Engineer: The target is the dehydratase medium subunit from Bacillota.

Target sequence: MMVRESTAVKPSVIIYVKPHGGQEAKVREVQAGLEEEGIPSVLRSGDGDAVGLAHRGAVESQLEVGVGVDADTMSVHMRKLPSDKPLFVSADRENPIVWRHLGYNAARLVKGIPFKVLPEKETGSIDGSGDLECRIADVVRKLLLQKL

Starting minibinder sequence: SFNKYIRRFMNLGGLVYEAKHIDDPELQKELRELLEAYYQAQRKAIKNDPDLTDDEREFLYEFLYNQYMSLQQ

This is the structural model for those sequences.
Amino acid sequence: MMVRESTAVKPSVIIYVKPHGGQEAKVREVQAGLEEEGIPSVLRSGDGDAVGLAHRGAVESQLEVGVGVDADTMSVHMRKLPSDKPLFVSADRENPIVWRHLGYNAARLVKGIPFKVLPEKETGSIDGSGDLECRIADVVRKLLLQKL
Amino acid sequence: SFNKYIRRFMNLGGLVYEAKHIDDPELQKELRELLEAYYQAQRKAIKNDPDLTDDEREFLYEFLYNQYMSLQQ
Repeated sequence: MMVRESTAVKPSVIIYVKPHGGQEAKVREVQAGLEEEGIPSVLRSGDGDAVGLAHRGAVESQLEVGVGVDADTMSVHMRKLPSDKPLFVSADRENPIVWRHLGYNAARLVKGIPFKVLPEKETGSIDGSGDLECRIADVVRKLLLQKL
Repeated sequence: SFNKYIRRFMNLGGLVYEAKHIDDPELQKELRELLEAYYQAQRKAIKNDPDLTDDEREFLYEFLYNQYMSLQQ
């Protein structure tokens, strides 16, 4: 008699890891970012590089978003993107803030809401659209001052 | 090149998303007008970018439209 498992895994972002030393801290931070944004995740192990693993996670996920992790790199991918065109690639191997930020933005991609901004990103390396970006930031700043 | 359009729009949208609920009709009107101008500028940049394939362009158009609509009131 074959017993069918009745408990379905809830739709989750899949984090695919190529096993390596130090992966636990990276996974912990990505999962924390996803959890803080309210998106469930599952961990899987695989072979290949972070970009390929991220796309594999996106293909296998009902949420259509995947995170790939290898020794040097982390990537966020979407099912509908070409496999060699990931949404994000990060080679920051030593910064847990960056790792958690990838988790935030993987979750926000699922929700279809804007990404969380990194705290230290420079301003001013921007073309004509950069002028509009500065003007928008100024209006946002004025609005946010009213919350005080 | 492809990823830059997504990152720029999503990062800017993150700032806007935090402020869009604040009750200031004049600043909200200015914000909506600036965001629309930015959205149209990004669409034009995507249209004119020779490094994008047709599939990449179509994805970006759909992605940016959905993000822009999510920021509208």

Analyst: All structures and binding effects described here are computed predictions, not measurements.

Engineer: What does L12I do in the binder's first helix?

Analyst: Predicted affinity rises, and this candidate becomes the incumbent. Isoleucine rests against target E133 and I136, just as leucine does. Elsewhere, binder L31 gains target V140 and binder E56 packs against target K85, while contacts with target M78 and G112 are lost. Branching closer to the backbone may adjust how the helix sits on the same patch.

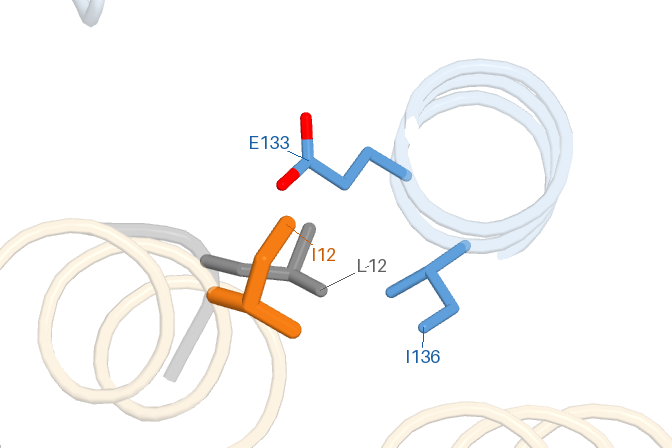
Binder swap L12I beside target E133 and I136, with the old side chain gray, the new one orange and target residues blue. Each close-up shows one of several predicted models, with close polar atoms joined by dashes; the description keeps to bonds found in a majority of the models.

Engineer: What about N3I+R8I, in the same helix?

Analyst: Predicted binding is weaker, so the incumbent stays. Binder N3 only grazes target P86 and L87, but binder R8 forms a salt bridge with target D127, lies against I126 and hydrogen-bonds to the S125 backbone. The candidate cannot be placed reliably. Losing arginine's polar interactions is the likelier cause, though the swaps are not separated.

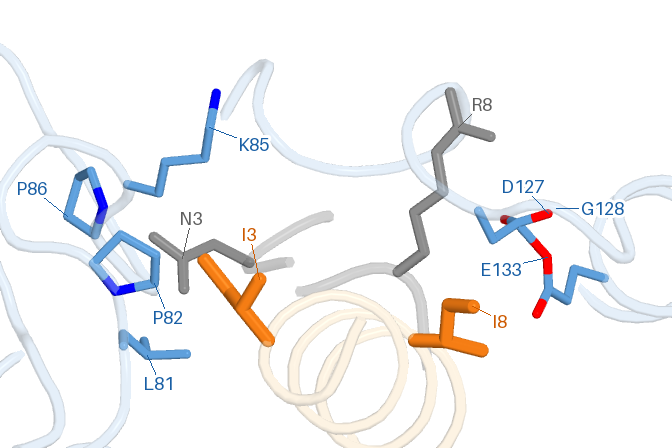
Binder swaps N3I+R8I, with target residues including P86, D127 and E133.

Engineer: How does Q67A fare in the third helix?

Analyst: The prediction is essentially unchanged, and the swap is not kept. Glutamine just brushes target P114, and alanine has no lasting contact. Binder A19 also loses target L144. The glutamine side chain seems to contribute little.

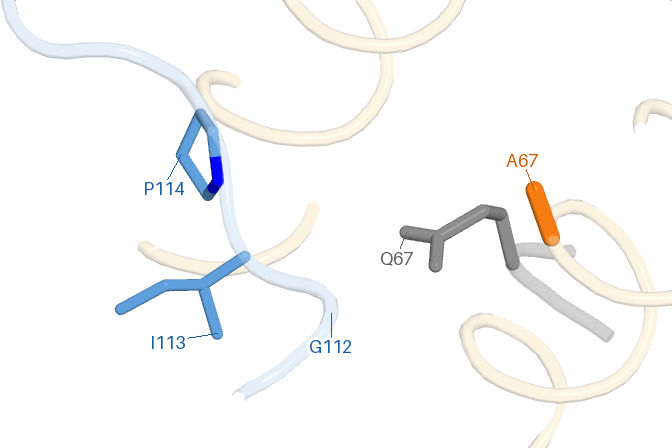
Binder swap Q67A with target G112, I113 and P114.

Engineer: And L34E, in the second helix?

Analyst: It is computed to be unfavorable and is dropped. Binder L34 lies against target R135 and I136, whereas the glutamate candidate has no dependable pose. An acid near arginine might look attractive, but leucine probably uses the hydrocarbon stretch of R135 together with I136, a poor place to bury a charge.

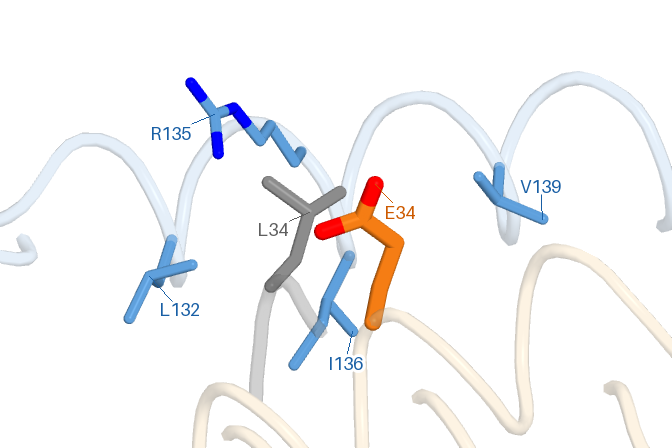
Binder swap L34E with target L132, R135, I136 and V139.

Engineer: What happens with A37W, about a turn further along?

Analyst: The modelled interaction gets weaker, so alanine stays. Its methyl group sits against target L132, and with tryptophan the binder's placement becomes uncertain. The helices may approach too closely here to admit a double ring.

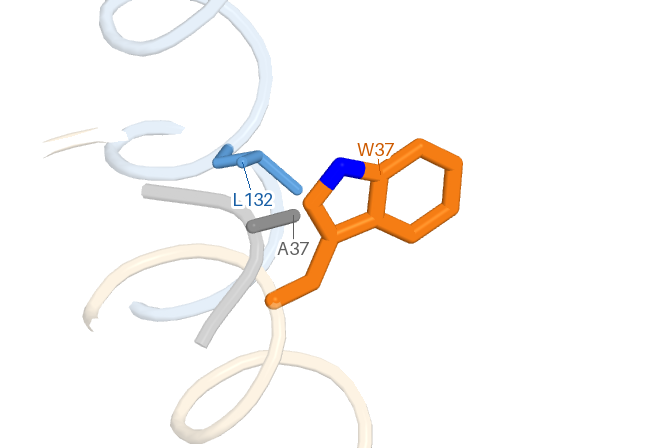
Binder swap A37W beside target L132.

Engineer: How about K4R+L34W, across the first two helices?

Analyst: Predicted affinity falls sharply, and neither swap is kept. Binder K4 has no persistent target contact, and arginine preserves its charge. That puts suspicion on tryptophan, which may be too bulky for leucine's place against target R135 and I136. With paired swaps and no trustworthy pose, this remains an inference.

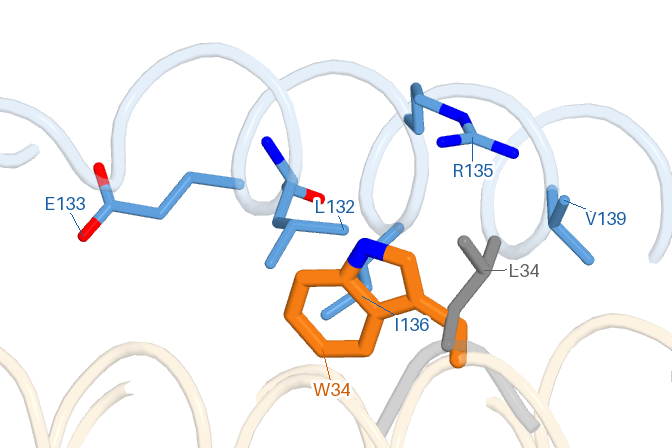
Binder swap L34W, with the candidate overlaid on the earlier pose, among target L132, E133, R135, I136 and V139.

Engineer: What does G13L do in the first helix?

Analyst: It comes out about level in the prediction, and the incumbent stays. Glycine and leucine both merely skim target P114, so the added side chain finds little to hold. Binder L31 gains target I136 and binder S70 hydrogen-bonds to the target G112 backbone, without an evident net benefit.

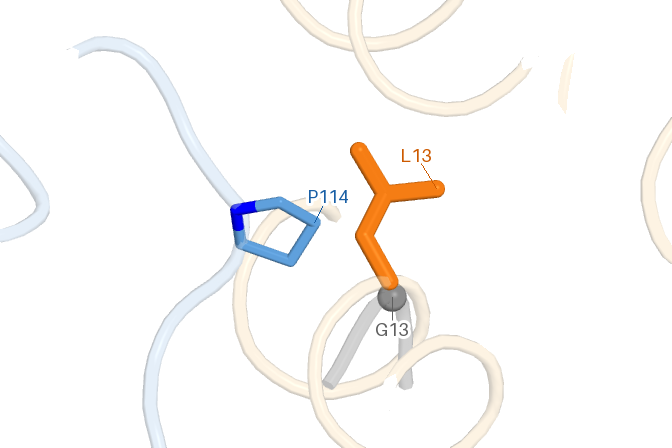
Binder swap G13L beside target P114.

Engineer: And L31Y, in the second helix?

Analyst: That candidate comes out behind in the prediction and is set aside. Binder L31 nestles against target V139 and V140, a nonpolar surface suited to leucine. Tyrosine leaves the pose unresolved, perhaps because its rigid ring and hydroxyl fit poorly against the valines.

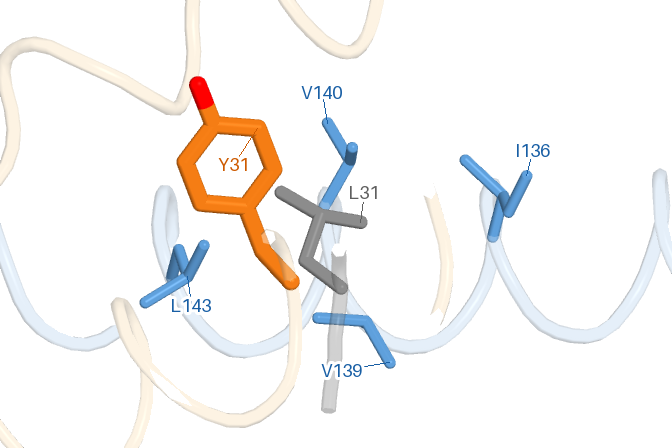
Binder swap L31Y with target I136, V139, V140 and L143.

Engineer: What comes of R7E+A37V, in the first and second helices?

Analyst: Predicted binding is about the same, so neither is carried forward. Binder R7 leans on target F88, a contact glutamate loses. Valine keeps alanine's contact with target L132, and binder F59 regains target M78. Position 37 seems to accept a modest increase in size, although opposing effects could be cancelling.

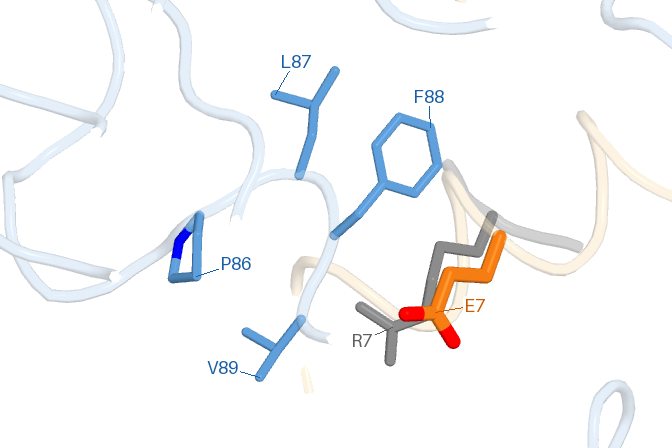
Binder swap R7E with target P86, L87, F88 and V89.

Engineer: How does L34I compare with the incumbent?

Analyst: Predicted affinity falls, and leucine stays. Isoleucine matches its size and nonpolar character, yet the packing against target R135 and I136 gives way to an uncertain pose. Shape therefore seems to matter: the same exchange that is favorable at binder position 12 does not transfer here.

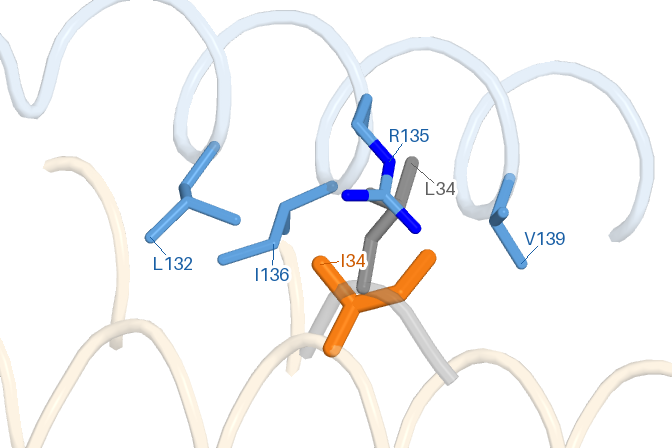
Binder swap L34I with target L132, R135, I136 and V139.

Engineer: And L34Y?

Analyst: Predicted binding is weaker, and the swap is discarded. No reliable arrangement emerges with tyrosine in place of the leucine against target R135 and I136. Taken with glutamate, tryptophan and isoleucine, this suggests that the site selects for leucine's particular shape as well as its hydrophobicity.

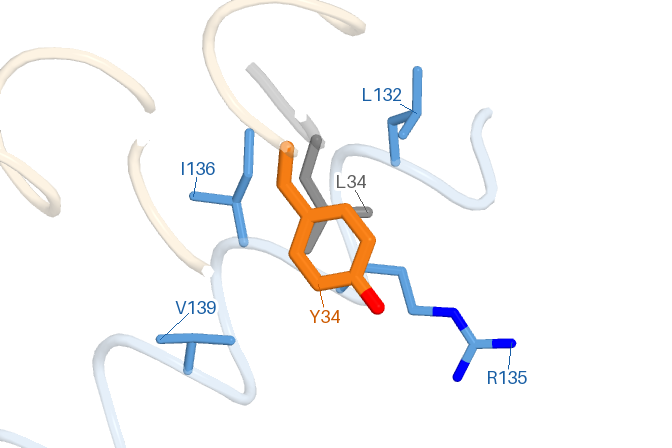
Binder swap L34Y with target L132, R135, I136 and V139.

Engineer: What about F2R+Q42D, at the start of the first helix and in the second?

Analyst: The modelled interaction gets much stronger, making this the new incumbent. Binder F2 had rested on target K85, and binder Q42 had hydrogen-bonded to target S129. Neither replacement keeps a steady contact, and the binder shifts. Its L15 now meets target L81 and L87, and its E18 reaches L81. Meanwhile, binder I6, M10 and Y17 leave target L87, F115 and P114, respectively.

Giving up the old contacts may free the first helix to settle into a better position, with leucine packed against leucines. Neither swap can take the credit alone.

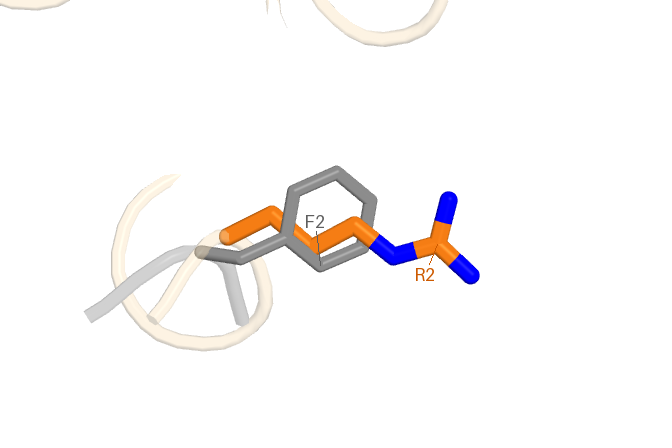
Binder swap F2R, with the old binder overlaid on the new pose and no target residue near enough to draw.

Engineer: What does Y17E do in the first helix?

Analyst: It comes out ahead in the prediction and is kept. In the shifted pose, binder Y17 has no regular partner, while glutamate lightly touches target K85. Trading an unused aromatic ring for an acid near lysine may improve the electrostatic match, though the contact is too faint to establish that. Binder A45 also gains packing against target D127.

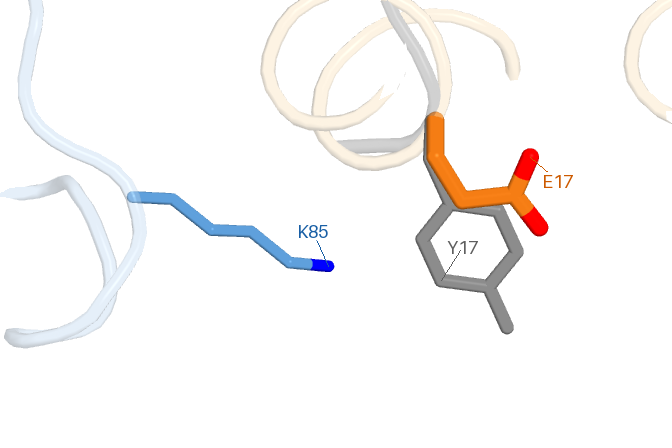
Binder swap Y17E beside target K85.

Engineer: How does R2F+E18K fare, both in that helix?

Analyst: Predicted binding is far weaker, so the incumbent stands. Binder E18 lies against target L81, P82 and K85 and forms a salt bridge with K85. Lysine loses these contacts and ends up at target P114, while the restored phenylalanine, unlike the unengaged arginine, takes over P82 and K85. The binder moves, its I6 settling on target L81 and L87 as its L15 leaves them and V140. Charge reversal and competition from phenylalanine could both contribute.

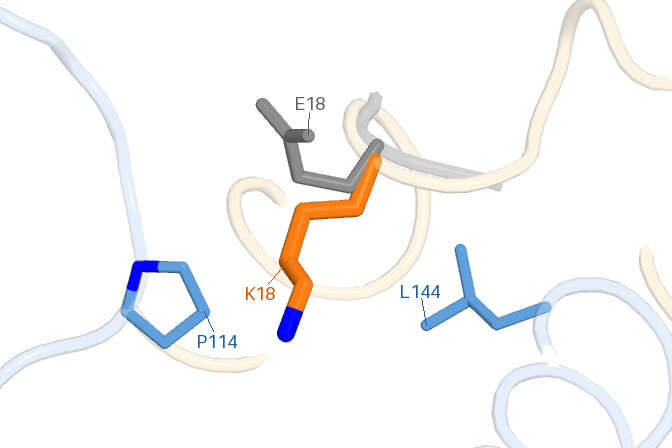
Binder swap E18K, with the old binder overlaid on the new pose, beside target P114 and L144.

Engineer: And R2F+A41R, which pairs that first swap with one in the second helix?

Analyst: It is computed to be strongly unfavorable and is not adopted. Binder A41 only brushes target D127 and L132, whereas arginine lies along L132 and forms a salt bridge with E133. Phenylalanine brings binder position 2 onto target L81 and L87. The pose changes, however: binder L15 loses L81, and binder R8 loses its salt bridge to D127 and hydrogen bond to S129. Both candidates restoring F2 pull L15 off L81, hinting that phenylalanine promotes a competing pose, though neither isolates it.

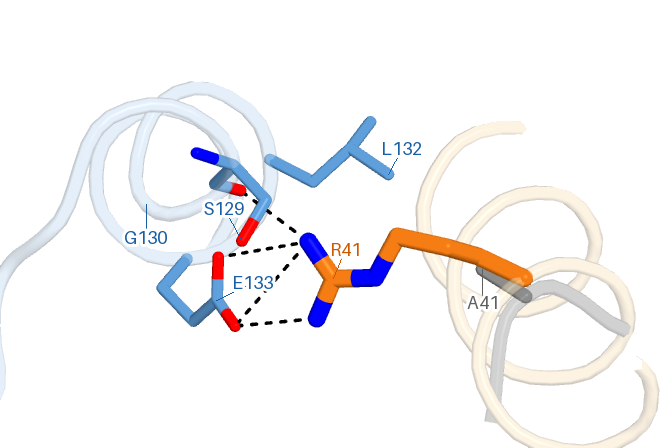
Binder swap A41R, with the old binder overlaid on the new pose, near target S129, G130, L132 and E133.

Engineer: What happens with N11V+Q67D, in the first and third helices?

Analyst: Predicted affinity rises, and both swaps join the incumbent. Binder N11 makes only glancing contact with target P86, L87 and V89, while valine packs against V89. Position 67 has no stable target contact before or after. A small nonpolar side chain meeting a nonpolar strand residue is a plausible explanation, but an effect of the aspartate cannot be excluded.

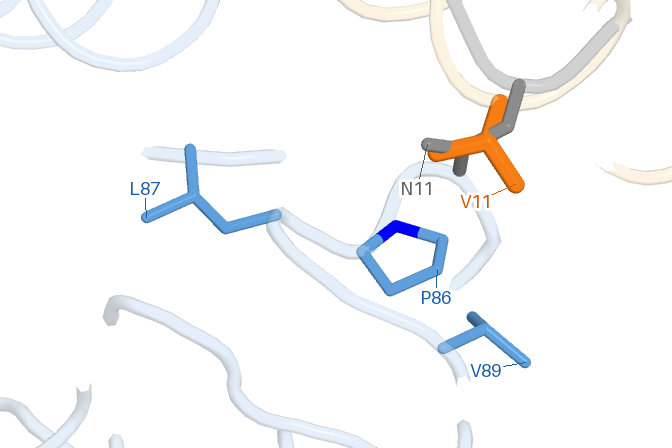
Binder swap N11V with target P86, L87 and V89.

Engineer: What does A41K do on its own?

Analyst: It comes out far behind in the prediction, so alanine stays. Where alanine scarcely reaches target D127 and L132, lysine hydrogen-bonds to the D127 backbone and lies against D127, G128, S129 and L132. Those added contacts do not explain the loss. Together with the arginine candidate, the result suggests that a long, positive side chain is poorly tolerated here.

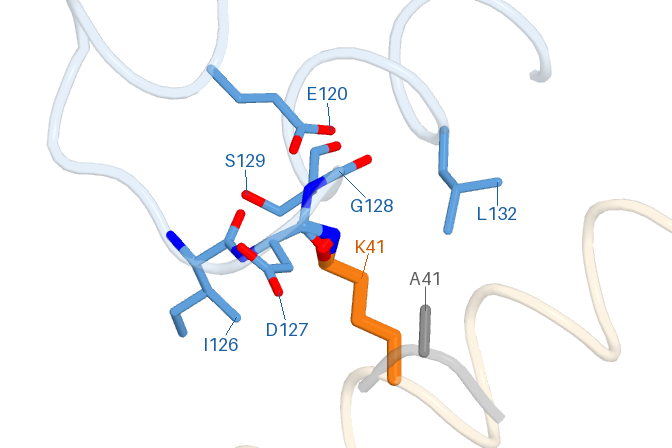
Binder swap A41K, with target residues including D127, G128, S129 and L132.

Engineer: Which design is best overall?

Analyst: The incumbent carrying F2R+N11V+L12I+Y17E+Q42D+Q67D. Its predicted binding is much stronger than the starting design's, and its interface is modelled with confidence.

Final sequence: SRNKYIRRFMVIGGLVEEAKHIDDPELQKELRELLEAYYQADRKAIKNDPDLTDDEREFLYEFLYNDYMSLQQ

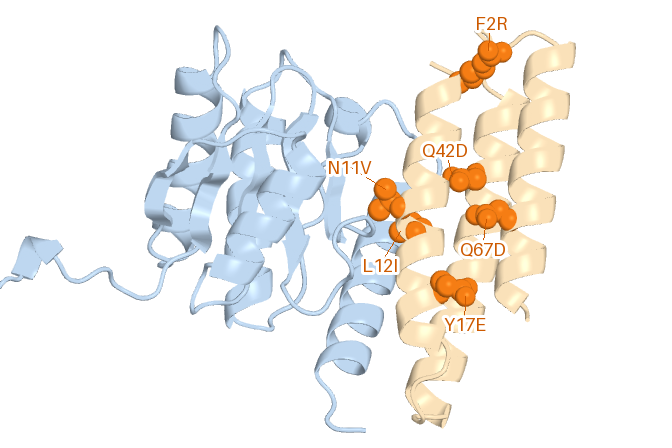
The whole final complex, with the target pale blue, the binder pale orange and side chains that differ from the start as orange spheres.

Engineer: What does this target want from a binder?

Analyst: The predictions favor closely fitted, mostly aliphatic side chains along the target helix from S129 to L144. Binder I12 meets target E133 and I136, while binder A19 and I22 cover V140, L143 and L144. From the binder's second helix, L27, E30 and L31 gather around target V139, L34 fits against R135 and I136, and a small residue at 37 faces L132. Binder Y38 adds packing and a hydrogen bond to target E133. Several of these positions are never varied, so their roles rest on modelled contacts alone.

The favored pose also covers a second nonpolar patch, with binder L15 on target L81 and L87 and binder V11 on target V89. Complementary polar groups complete the interface: binder R8 pairs with target D127, binder E18 pairs with target K85, and binder D24 hydrogen-bonds to target Q146. Glutamate is also preferred to tyrosine at binder position 17.

On the binder, the predictions argue against replacing L34, putting large aromatics at 31 or 37, or placing a long positive side chain at 41. Less certainly, because the evidence comes from paired swaps, they favor keeping the charges of R8 and E18 and avoiding phenylalanine at position 2.